# Nanobody recognition of the Vibrio UPF0231 protein CAG55_06610

The site on CAG55_06610, a UPF0231 protein from Vibrio, poses a problem of mixed chemistry. Its strands and loops place aromatic and aliphatic side chains among amides and glutamates. A binder has to cover the nonpolar surface while offering partners to any polar groups it shields from water.

Target sequence: MEYQFIRNTLLGQYSVRCEMGFEVIARWLQDEIAAECTKIDQVMHLIKLAQQQPNQEQYLVGQEISLLIQGDEVTIQENILLQEQELLSDEAFGFYDCESFAQCGLDDFQQLLVGWRKFVTER

Starting nanobody (VHH): QVQLVESGGGLVQAGGSLRLSCAASGSIPSFMYMGWYRQAPGKQRELVATILVDVYTKYADSVKGRFTISRDNAKNTVYLQMNSLKPEDTAVYYCRHWRSRRGGLDDYWGQGTQVTVSS

In silico complex, binder last:
């Protein structure tokens, strides 16, 4: 997974650009975690728990996008759109697209969070 | 195999209350979408309420303010508290648990419980 951190100095905002297929991870990091070090540290703690207890799921339910860690696999997915898209429909479209759902390895995810923490705390 | 068993349905007067329960007979992951659907005679099944884990909830417009969904993760049980019931709420209520996973969809449905609201 390749990504780029972007600082908008005019708006005082941070953004993330991920490669194709991982856009929801960029949105999650940007919108659900942002520059809040308490939230970053909470996620880093979940990563540590997942490494120590790989048979236990770790999760963080966001406002719109949630995090799930199972063994060494990280899933980021939207909350509402998946629920609504599953109503009385067999098309199952969008459940696995890159705008609503993405998966990556736990080591790559840890590196992402370490990098993000450094990026938002350094000037 | 996971089986979902609904309970708490029955006959109630308009304005009354009922509490539905849905228990899983087996091991279900903690990170799971859970919800209630209903189907009145001659109508399509419709979403009533959903909950993600025990925090994020969504309701159909027709039940907002009257129905409350809740979950006990330790018991793998989801509840639907139905207040201020109307005859229009008469339907079979179905419990559903689901989540996306690599390579598929975990999707479980109950067999339903009848709710009848009389005038």
């Amino acid at each position: 997974m390749e990504y780029q951190f972007i600082r908008n100095t005019l708006l005082g905002q941070y953004s993330v650009r991920c490669e194709m297929g991982f856009e929801v991870i960029a949105r999650w990091l940007q919108d659900e975690i942002a520059a809040e070090c308490t939230k970053i540290d909470q996620v880093m703690h979940l990563i540590k728990l997942a490494q120590q207890q790989p048979n236990q799921e770790q999760y963080l339910v966001g406002q719109e996008i949630s995090l799930l860690i199972q063994g060494d696999e990280v899933t980021i997915q939207e909350n509402i759109l998946l629920q609504e898209q599953e109503l009385l429909s067999d098309e199952a479209f969008g459940f696995y697209d890159c705008e609503s759902f993405a998966q990556c390895g736990l080591d790559d995810f840890q590196q992402l969070l370490v990098g993000w923490r450094k990026f938002v705390t350094e000037r | 195999q996971v089986q979902l068993v609904e309970s708490g349905g029955g006959l109630v007067q308009a304005g009354g209350s009922l509490r539905l329960s849905c228990a899983a007979s087996g091991s279900i992951p903690s990170f799971m979408y859970m919800g209630w659907y209903r189907q009145a005679p001659g109508k399509q099944r419709e979403l009533v309420a959903t909950i993600l884990v025990d925090v994020y909830t969504k309701y159909a417009d027709s039940v907002k303010g009257r129905f409350t969904i809740s979950r006990d993760n330790a018991k793998n049980t989801v509840y639907l508290q139905m207040n201020s019931l109307k005859p229009e709420d008469t339907a079979v209520y179905y419990c559903r648990h689901w989540r996306s996973r690599r390579g598929g969809l975990d999707d479980y449905w109950g067999q339903g419980t009848q709710v009848t609201v009389s005038s």

All structures and effects described here are model predictions, and none has been checked by experiment. Residues are numbered sequentially along each chain, not by an antibody scheme. Each step mutates the reference, meaning the best binder so far, and is judged against it.

## CDR1 and contacts around the site

Step 1 puts F31L+Y33H on the binder: predicted binding is down against the starting design, which stays the reference. Binder Phe31 lies against target Tyr59, Val61, Ser66 and Leu68, while binder Tyr33 hydrogen-bonds to target Gln77 and the Glu78 backbone. The variant cannot be placed reliably. Its smaller side chains may not span these contacts, but neither mutation can be blamed alone.

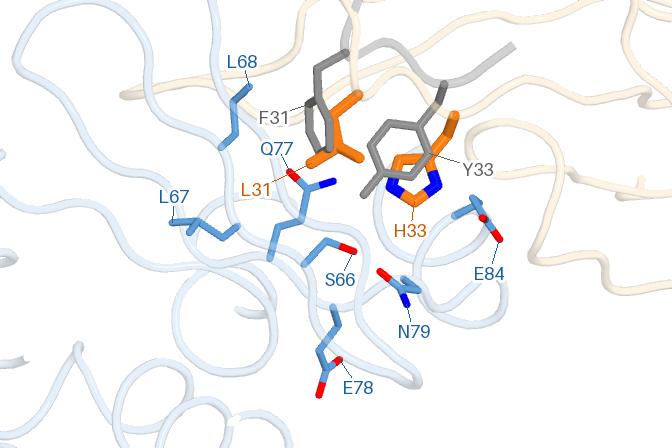
F31L+Y33H near target Ser66, Leu68, Gln77 and Glu78, with old side chains gray, new ones orange and target residues blue. Dashes in these pictures mark polar contacts in a single prediction; the text goes by what most predictions agree on, which may be fewer bonds.

Step 2 turns to P29A, which is predicted to help binding and is carried forward. Proline and alanine both only graze target Glu57, so the contacts do not explain the gain.

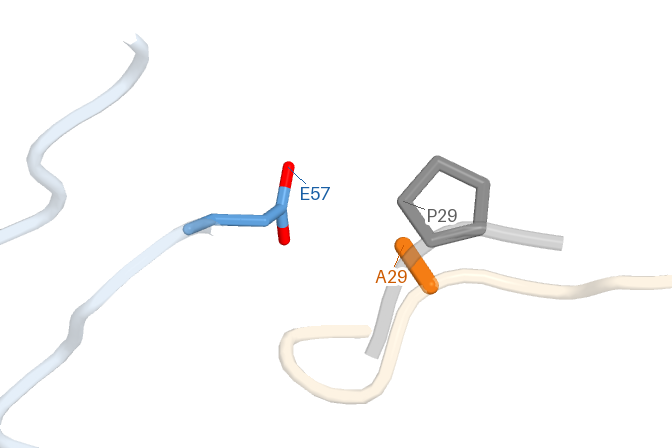
P29A beside target Glu57.

Step 3 makes A29P+S30R+K58L+S100P: likely a better binder by prediction, and the new reference. Binder Pro29 returns, and Arg30 rests on target Tyr59 as the serine did. Binder position 58 trades a faint contact with target Glu84 for packing against Gln83.

Where binder Ser100 met target Tyr96, Pro100 meets target Gln77 and makes a backbone hydrogen bond to Gln70. Binder Arg96 also gains a hydrogen bond to the target Leu82 backbone. Proline may steady CDR3, although no single mutation can take the credit.

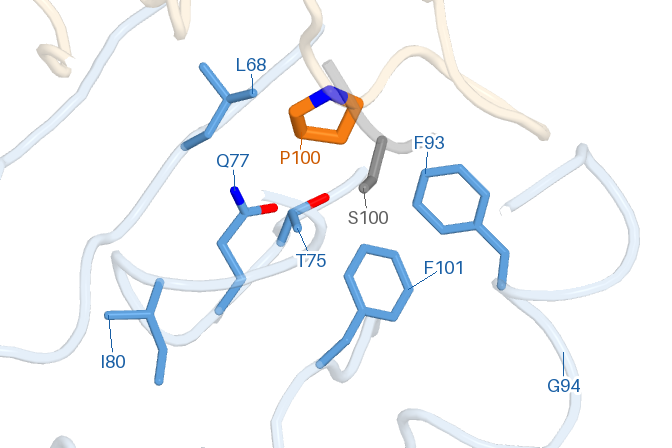
S100P among target Leu68, Gln77, Phe93 and Phe101.

## Around target Asn79

In step 4, the model suggests that L52P severely hinders recognition of the target, and it is dropped. Binder Leu52 sits against target Val61 and Asn79, whereas the variant has no dependable binding geometry. Proline probably removes that packing and may distort CDR2.

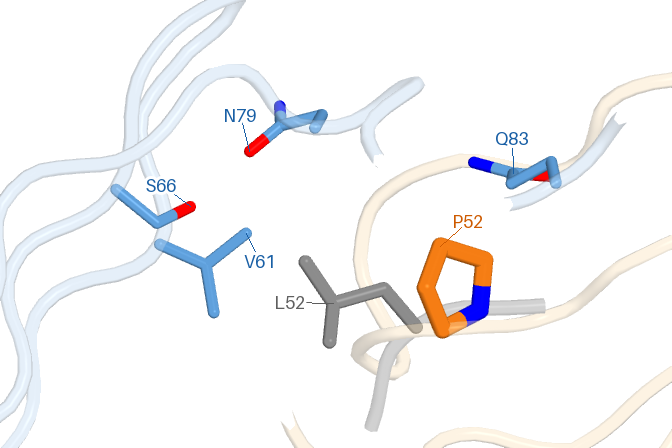
L52P overlaid on the reference pose, near target Val61 and Asn79.

In step 5, the predicted interaction between the target and the Y33T variant suffers greatly, so the tyrosine stays. Binder Tyr33 hydrogen-bonds to target Gln77 and the backbones of Glu78 and Asn79. Threonine bonds to the target Leu82 backbone instead, the binder shifts, and its Tyr37 and Arg96 lose their hydrogen bonds to target backbone. A hydroxyl seems insufficient without the ring's reach.

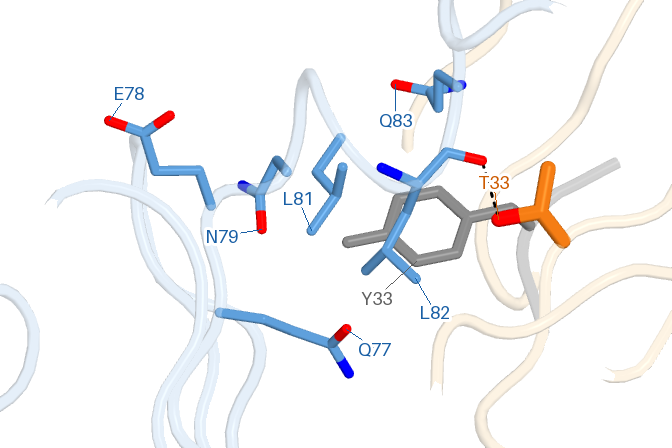
Y33T with target Gln77, Glu78, Asn79 and Leu82.

## CDR3 and the acidic residues

The step 6 variant, V53L+P100K+R102Y+G103S, is expected to bind the target far worse and is set aside. In the reference, binder Val53 covers target Tyr59 and Val61, binder Pro100 meets target Gln70 and Gln77, and binder Arg102 forms a salt bridge with target Asp72. Binder Gly103 has no lasting partner. No credible complex emerges for the variant, leaving the cause unresolved.

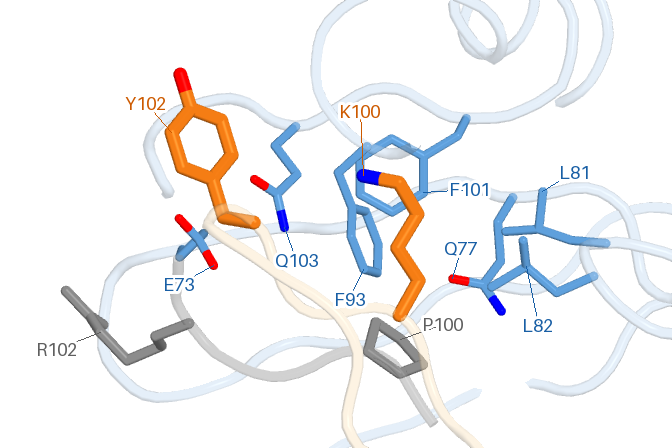
P100K+R102Y overlaid on the reference pose, near target Glu73, Gln77, Phe101 and Gln103.

Step 7 puts R99Y on the binder: computed binding is down, and the arginine is retained. Its salt bridge with target Glu57 gives way to tyrosine packing on target Leu68. Binder Leu52 also loses target Val61, and binder Pro100 loses target Gln77. The ring apparently does not make up for the charge pair.

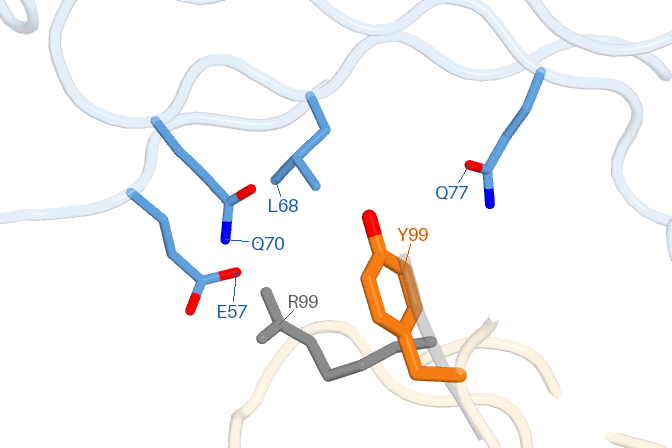
R99Y with target Glu57, Leu68, Gln70 and Gln77.

## The aromatic side chains of CDR1 and CDR2

Step 8 concerns Y33L, which badly hurts predicted binding and is not kept. Leucine cannot make the tyrosine's side-chain hydrogen bonds and only brushes target Gln77 and Gln83. The binder moves, and its Phe31 loses target Val61. Together with Y33T, this suggests that the position needs both length and a polar tip.

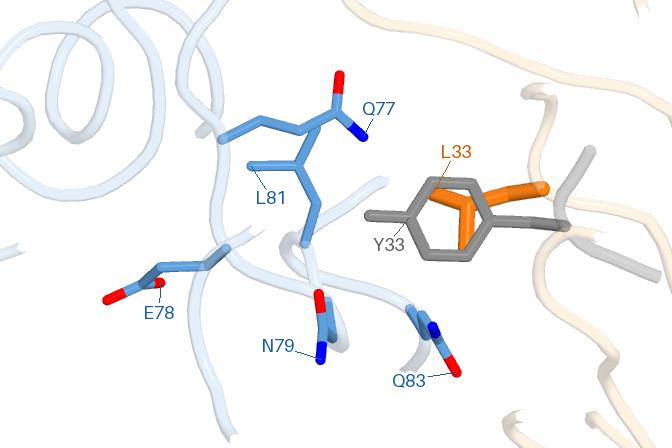
Y33L with target Gln77, Glu78, Asn79 and Gln83.

Step 9 makes Y56I+L105I: predicted to be a much poorer binder, so the reference stands. Binder Tyr56 lies on target Asn79 and Ile80, while isoleucine meets target Val61 and Leu82 in a shifted complex. Binder position 105 keeps target Phe93 but loses Leu82. The shift takes binder Phe31 off target Tyr59 and Val61, a plausible cost of the pair.

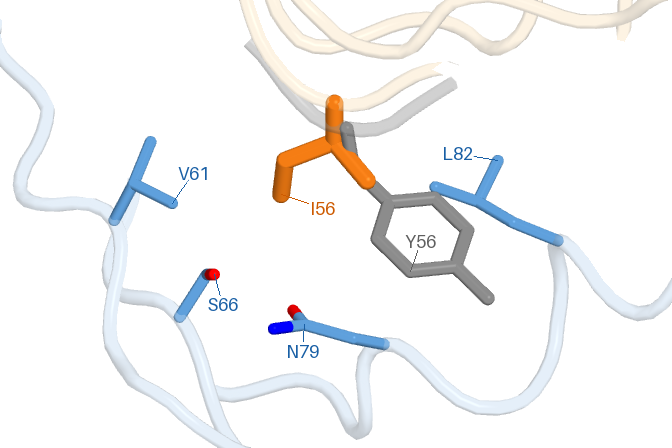
Y56I near target Val61, Asn79 and Leu82, with the old binder overlaid on the new pose.

In step 10, the model suggests that R30F+F31Y+T50S+P100I hinders recognition, and the set is discarded. Binder Phe30 still meets target Tyr59. Binder Tyr31 gains a hydrogen bond to target Gln77 but gives up Val61 and Ser66, and binder Ser50 lacks the threonine's bond to target Gln83. Binder Ile100 trades target Gln70 and Gln77 for Leu81, Leu82, Phe93 and Phe101. The added nonpolar contact does not seem to offset the losses.

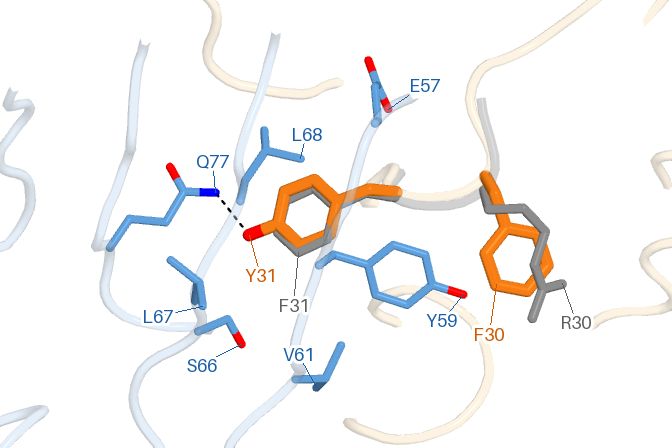
R30F+F31Y with target Tyr59, Val61, Leu68 and Gln77.

In step 11, the modelled interaction with the Y56L variant suffers heavily, and the reference is unchanged. Leucine keeps target Asn79 but, like isoleucine, also meets Val61 and Leu82 as the binder shifts. Binder Arg30 loses target Tyr59, and binder Phe31 loses target Val61 and Ser66. This single mutation suggests that binder Tyr56 helps hold the orientation that seats CDR1.

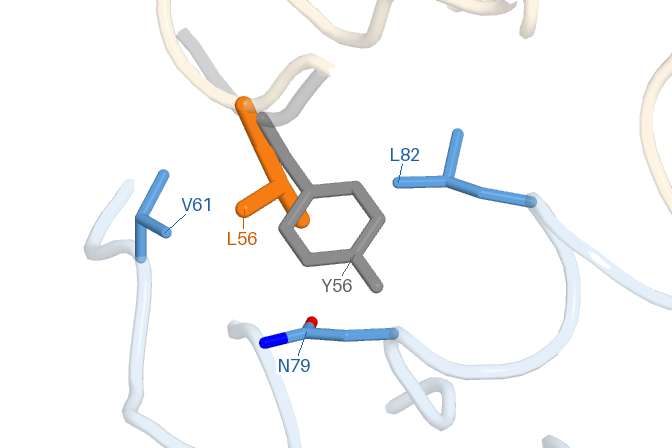
Y56L near target Val61, Asn79 and Leu82, with the old binder overlaid on the new pose.

The step 12 variant, F31E+R96F, is predicted to bind much worse and is rejected. Its placement is uncertain. Glutamate would bring a charge onto the largely nonpolar patch under binder Phe31, and phenylalanine cannot reproduce binder Arg96's hydrogen bond to the target Leu82 backbone. Either could contribute.

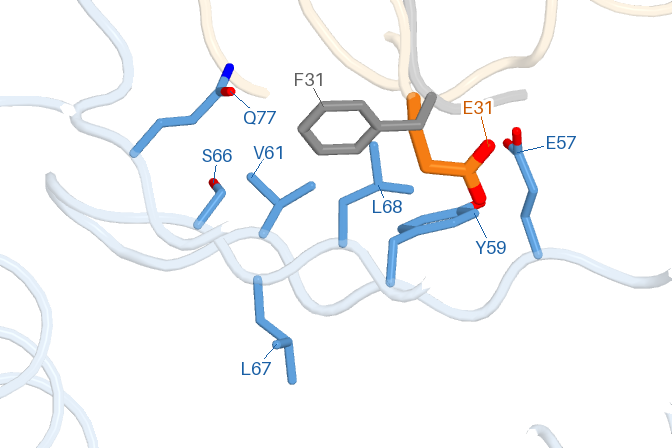
F31E overlaid on the reference pose, near target Tyr59, Val61 and Leu68.

## Contacting residues and their neighbours in the loops

Step 13 puts M32Y+W98F on the binder: predicted binding is up, and this becomes the reference. Binder position 32 has no persistent target contact before or after, and Phe98 covers target Leu82 and Gln83 as tryptophan did. Elsewhere, binder Val55 gains target Val61 and binder Pro100 gains target Tyr96, while binder Arg102 leaves target Glu73. The benefit may come from small loop adjustments caused by either mutation.

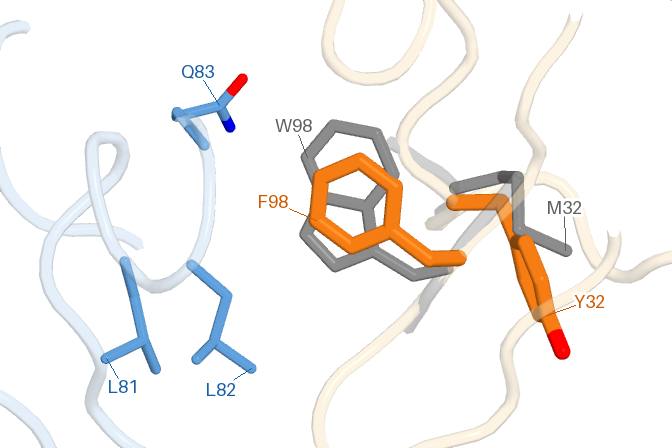
M32Y+W98F with target Leu81, Leu82 and Gln83.

Step 14 turns to R102W, which sharply hurts computed binding and is dropped. Binder Arg102 now hydrogen-bonds to target Gln103. Tryptophan lies against target Phe101 and Gln103 without that bond, and the binder Gly104 backbone loses its bond to target Tyr96. A flexible polar side chain appears to suit this spot better than a bulky ring.

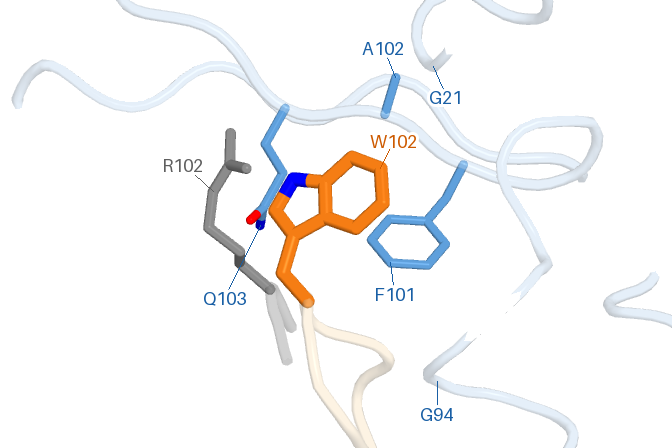
R102W near target Phe101 and Gln103, with the old binder overlaid on the new pose.

Step 15 makes F31D+G103L: expected to be a far poorer binder, and not carried forward. No trustworthy complex is obtained. As in step 12, an acid replaces the binder ring that covers the target strands. Leucine could also strain CDR3 where binder Gly103 skims target Phe93, so the effects cannot be separated.

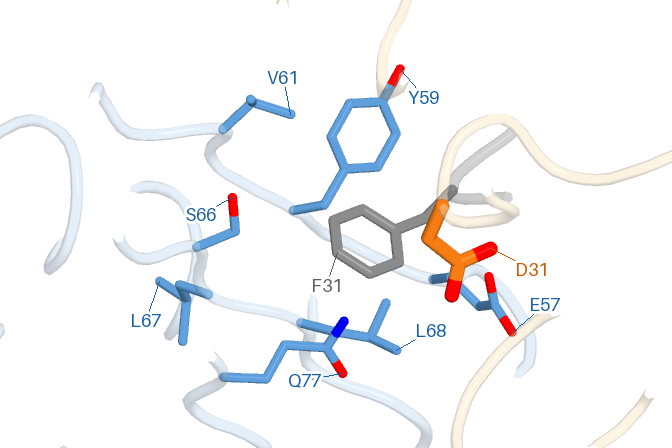
F31D overlaid on the reference pose, near target Tyr59, Val61, Leu68 and Gln77.

In step 16, the model suggests that M34R enhances recognition, and it joins the reference. Neither side chain holds a contact with the target. Binder Thr50 loses its packing on target Gln83, and binder Pro100 and Gly104 lose contacts with target Tyr96, so the interface offers no clear explanation.

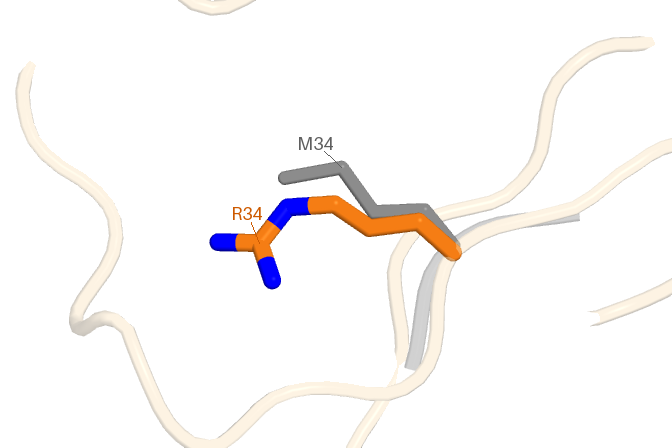
M34R, with no target residue close enough to be drawn.

In step 17, the predicted interaction with the R96Y+R101K variant suffers severely, and the reference holds. Binder Arg96 only skirts target Gln85 and Leu88, and tyrosine finds no steady partner. Either residue at binder position 101 lightly touches target Phe101. The damage may be indirect: the complex shifts, and binder Pro29, Phe31 and Tyr33 lose target Glu57, Val61 and Gln83, respectively.

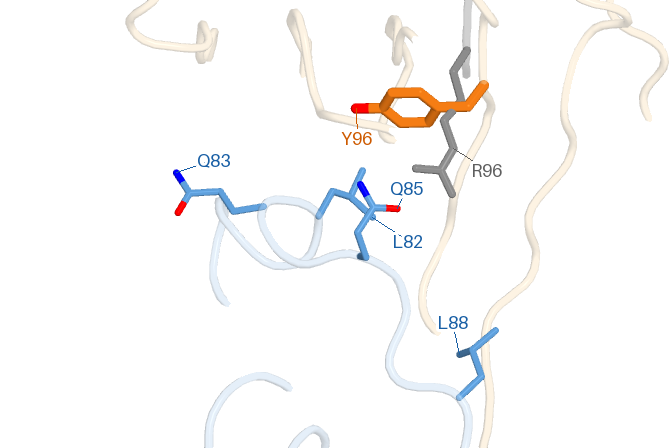
R96Y with target Leu82, Gln83, Gln85 and Leu88.

The step 18 variant, P29N+Y56F+F98S+R99G, is computed to bind far worse and is not adopted. In the reference, binder Pro29, Tyr56 and Phe98 rest on target Glu57, Asn79 and Gln83, respectively, and binder Arg99 pairs with target Glu57. The variant has no reliable placement. Losing a ring, a hydroxyl and a salt bridge together may be too much.

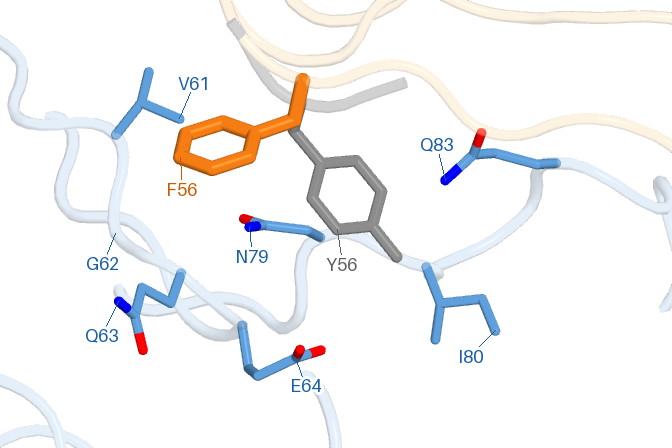
Y56F overlaid on the reference pose, near target Val61, Gln63, Asn79 and Ile80.

## The whole interface

The best design is the reference from step 16, predicted to bind far better than the start. It carries S30R+M32Y+M34R+K58L+W98F+S100P.

Final sequence: QVQLVESGGGLVQAGGSLRLSCAASGSIPRFYYRGWYRQAPGKQRELVATILVDVYTLYADSVKGRFTISRDNAKNTVYLQMNSLKPEDTAVYYCRHFRPRRGGLDDYWGQGTQVTVSS

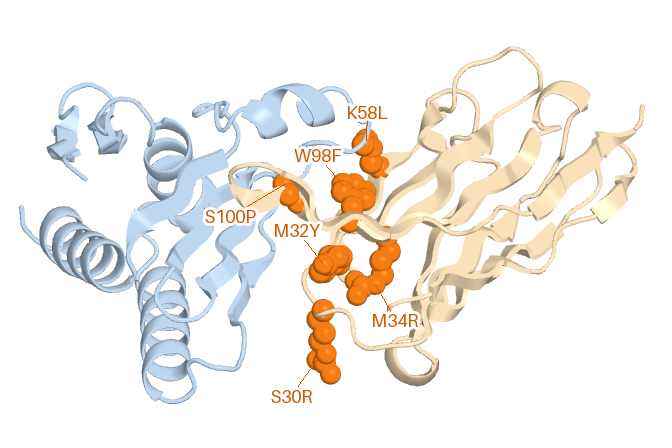
The final complex, with the target pale blue, the binder pale orange and side chains that differ from the start as orange spheres.

The predictions favor a nonpolar cover for target Tyr59, Val61 and Leu68, supplied by binder Phe31 with Leu52, Val53 and Val55. Beside it, they favor tyrosine at binder position 33, to hydrogen-bond with target Gln77 and the adjoining backbone, and at position 56, to lie on target Asn79. Around target Gln83, binder Tyr37 and Thr50 provide hydrogen bonds while Leu58 and Phe98 provide packing. In CDR3, binder Arg99 pairs with target Glu57, binder Pro100 rests on target Leu81, Leu82 and Phe101, and binder Arg102 bonds to target Gln103.

Single mutations argue against threonine or leucine at binder position 33, proline at 52, leucine at 56, tyrosine at 99 and tryptophan at 102. Acids at 31 and aromatics at 96 also look unfavorable, though they appear only alongside other mutations. Overall, the predictions favor keeping the central aromatic residues and the binding orientation intact while varying the positions around them.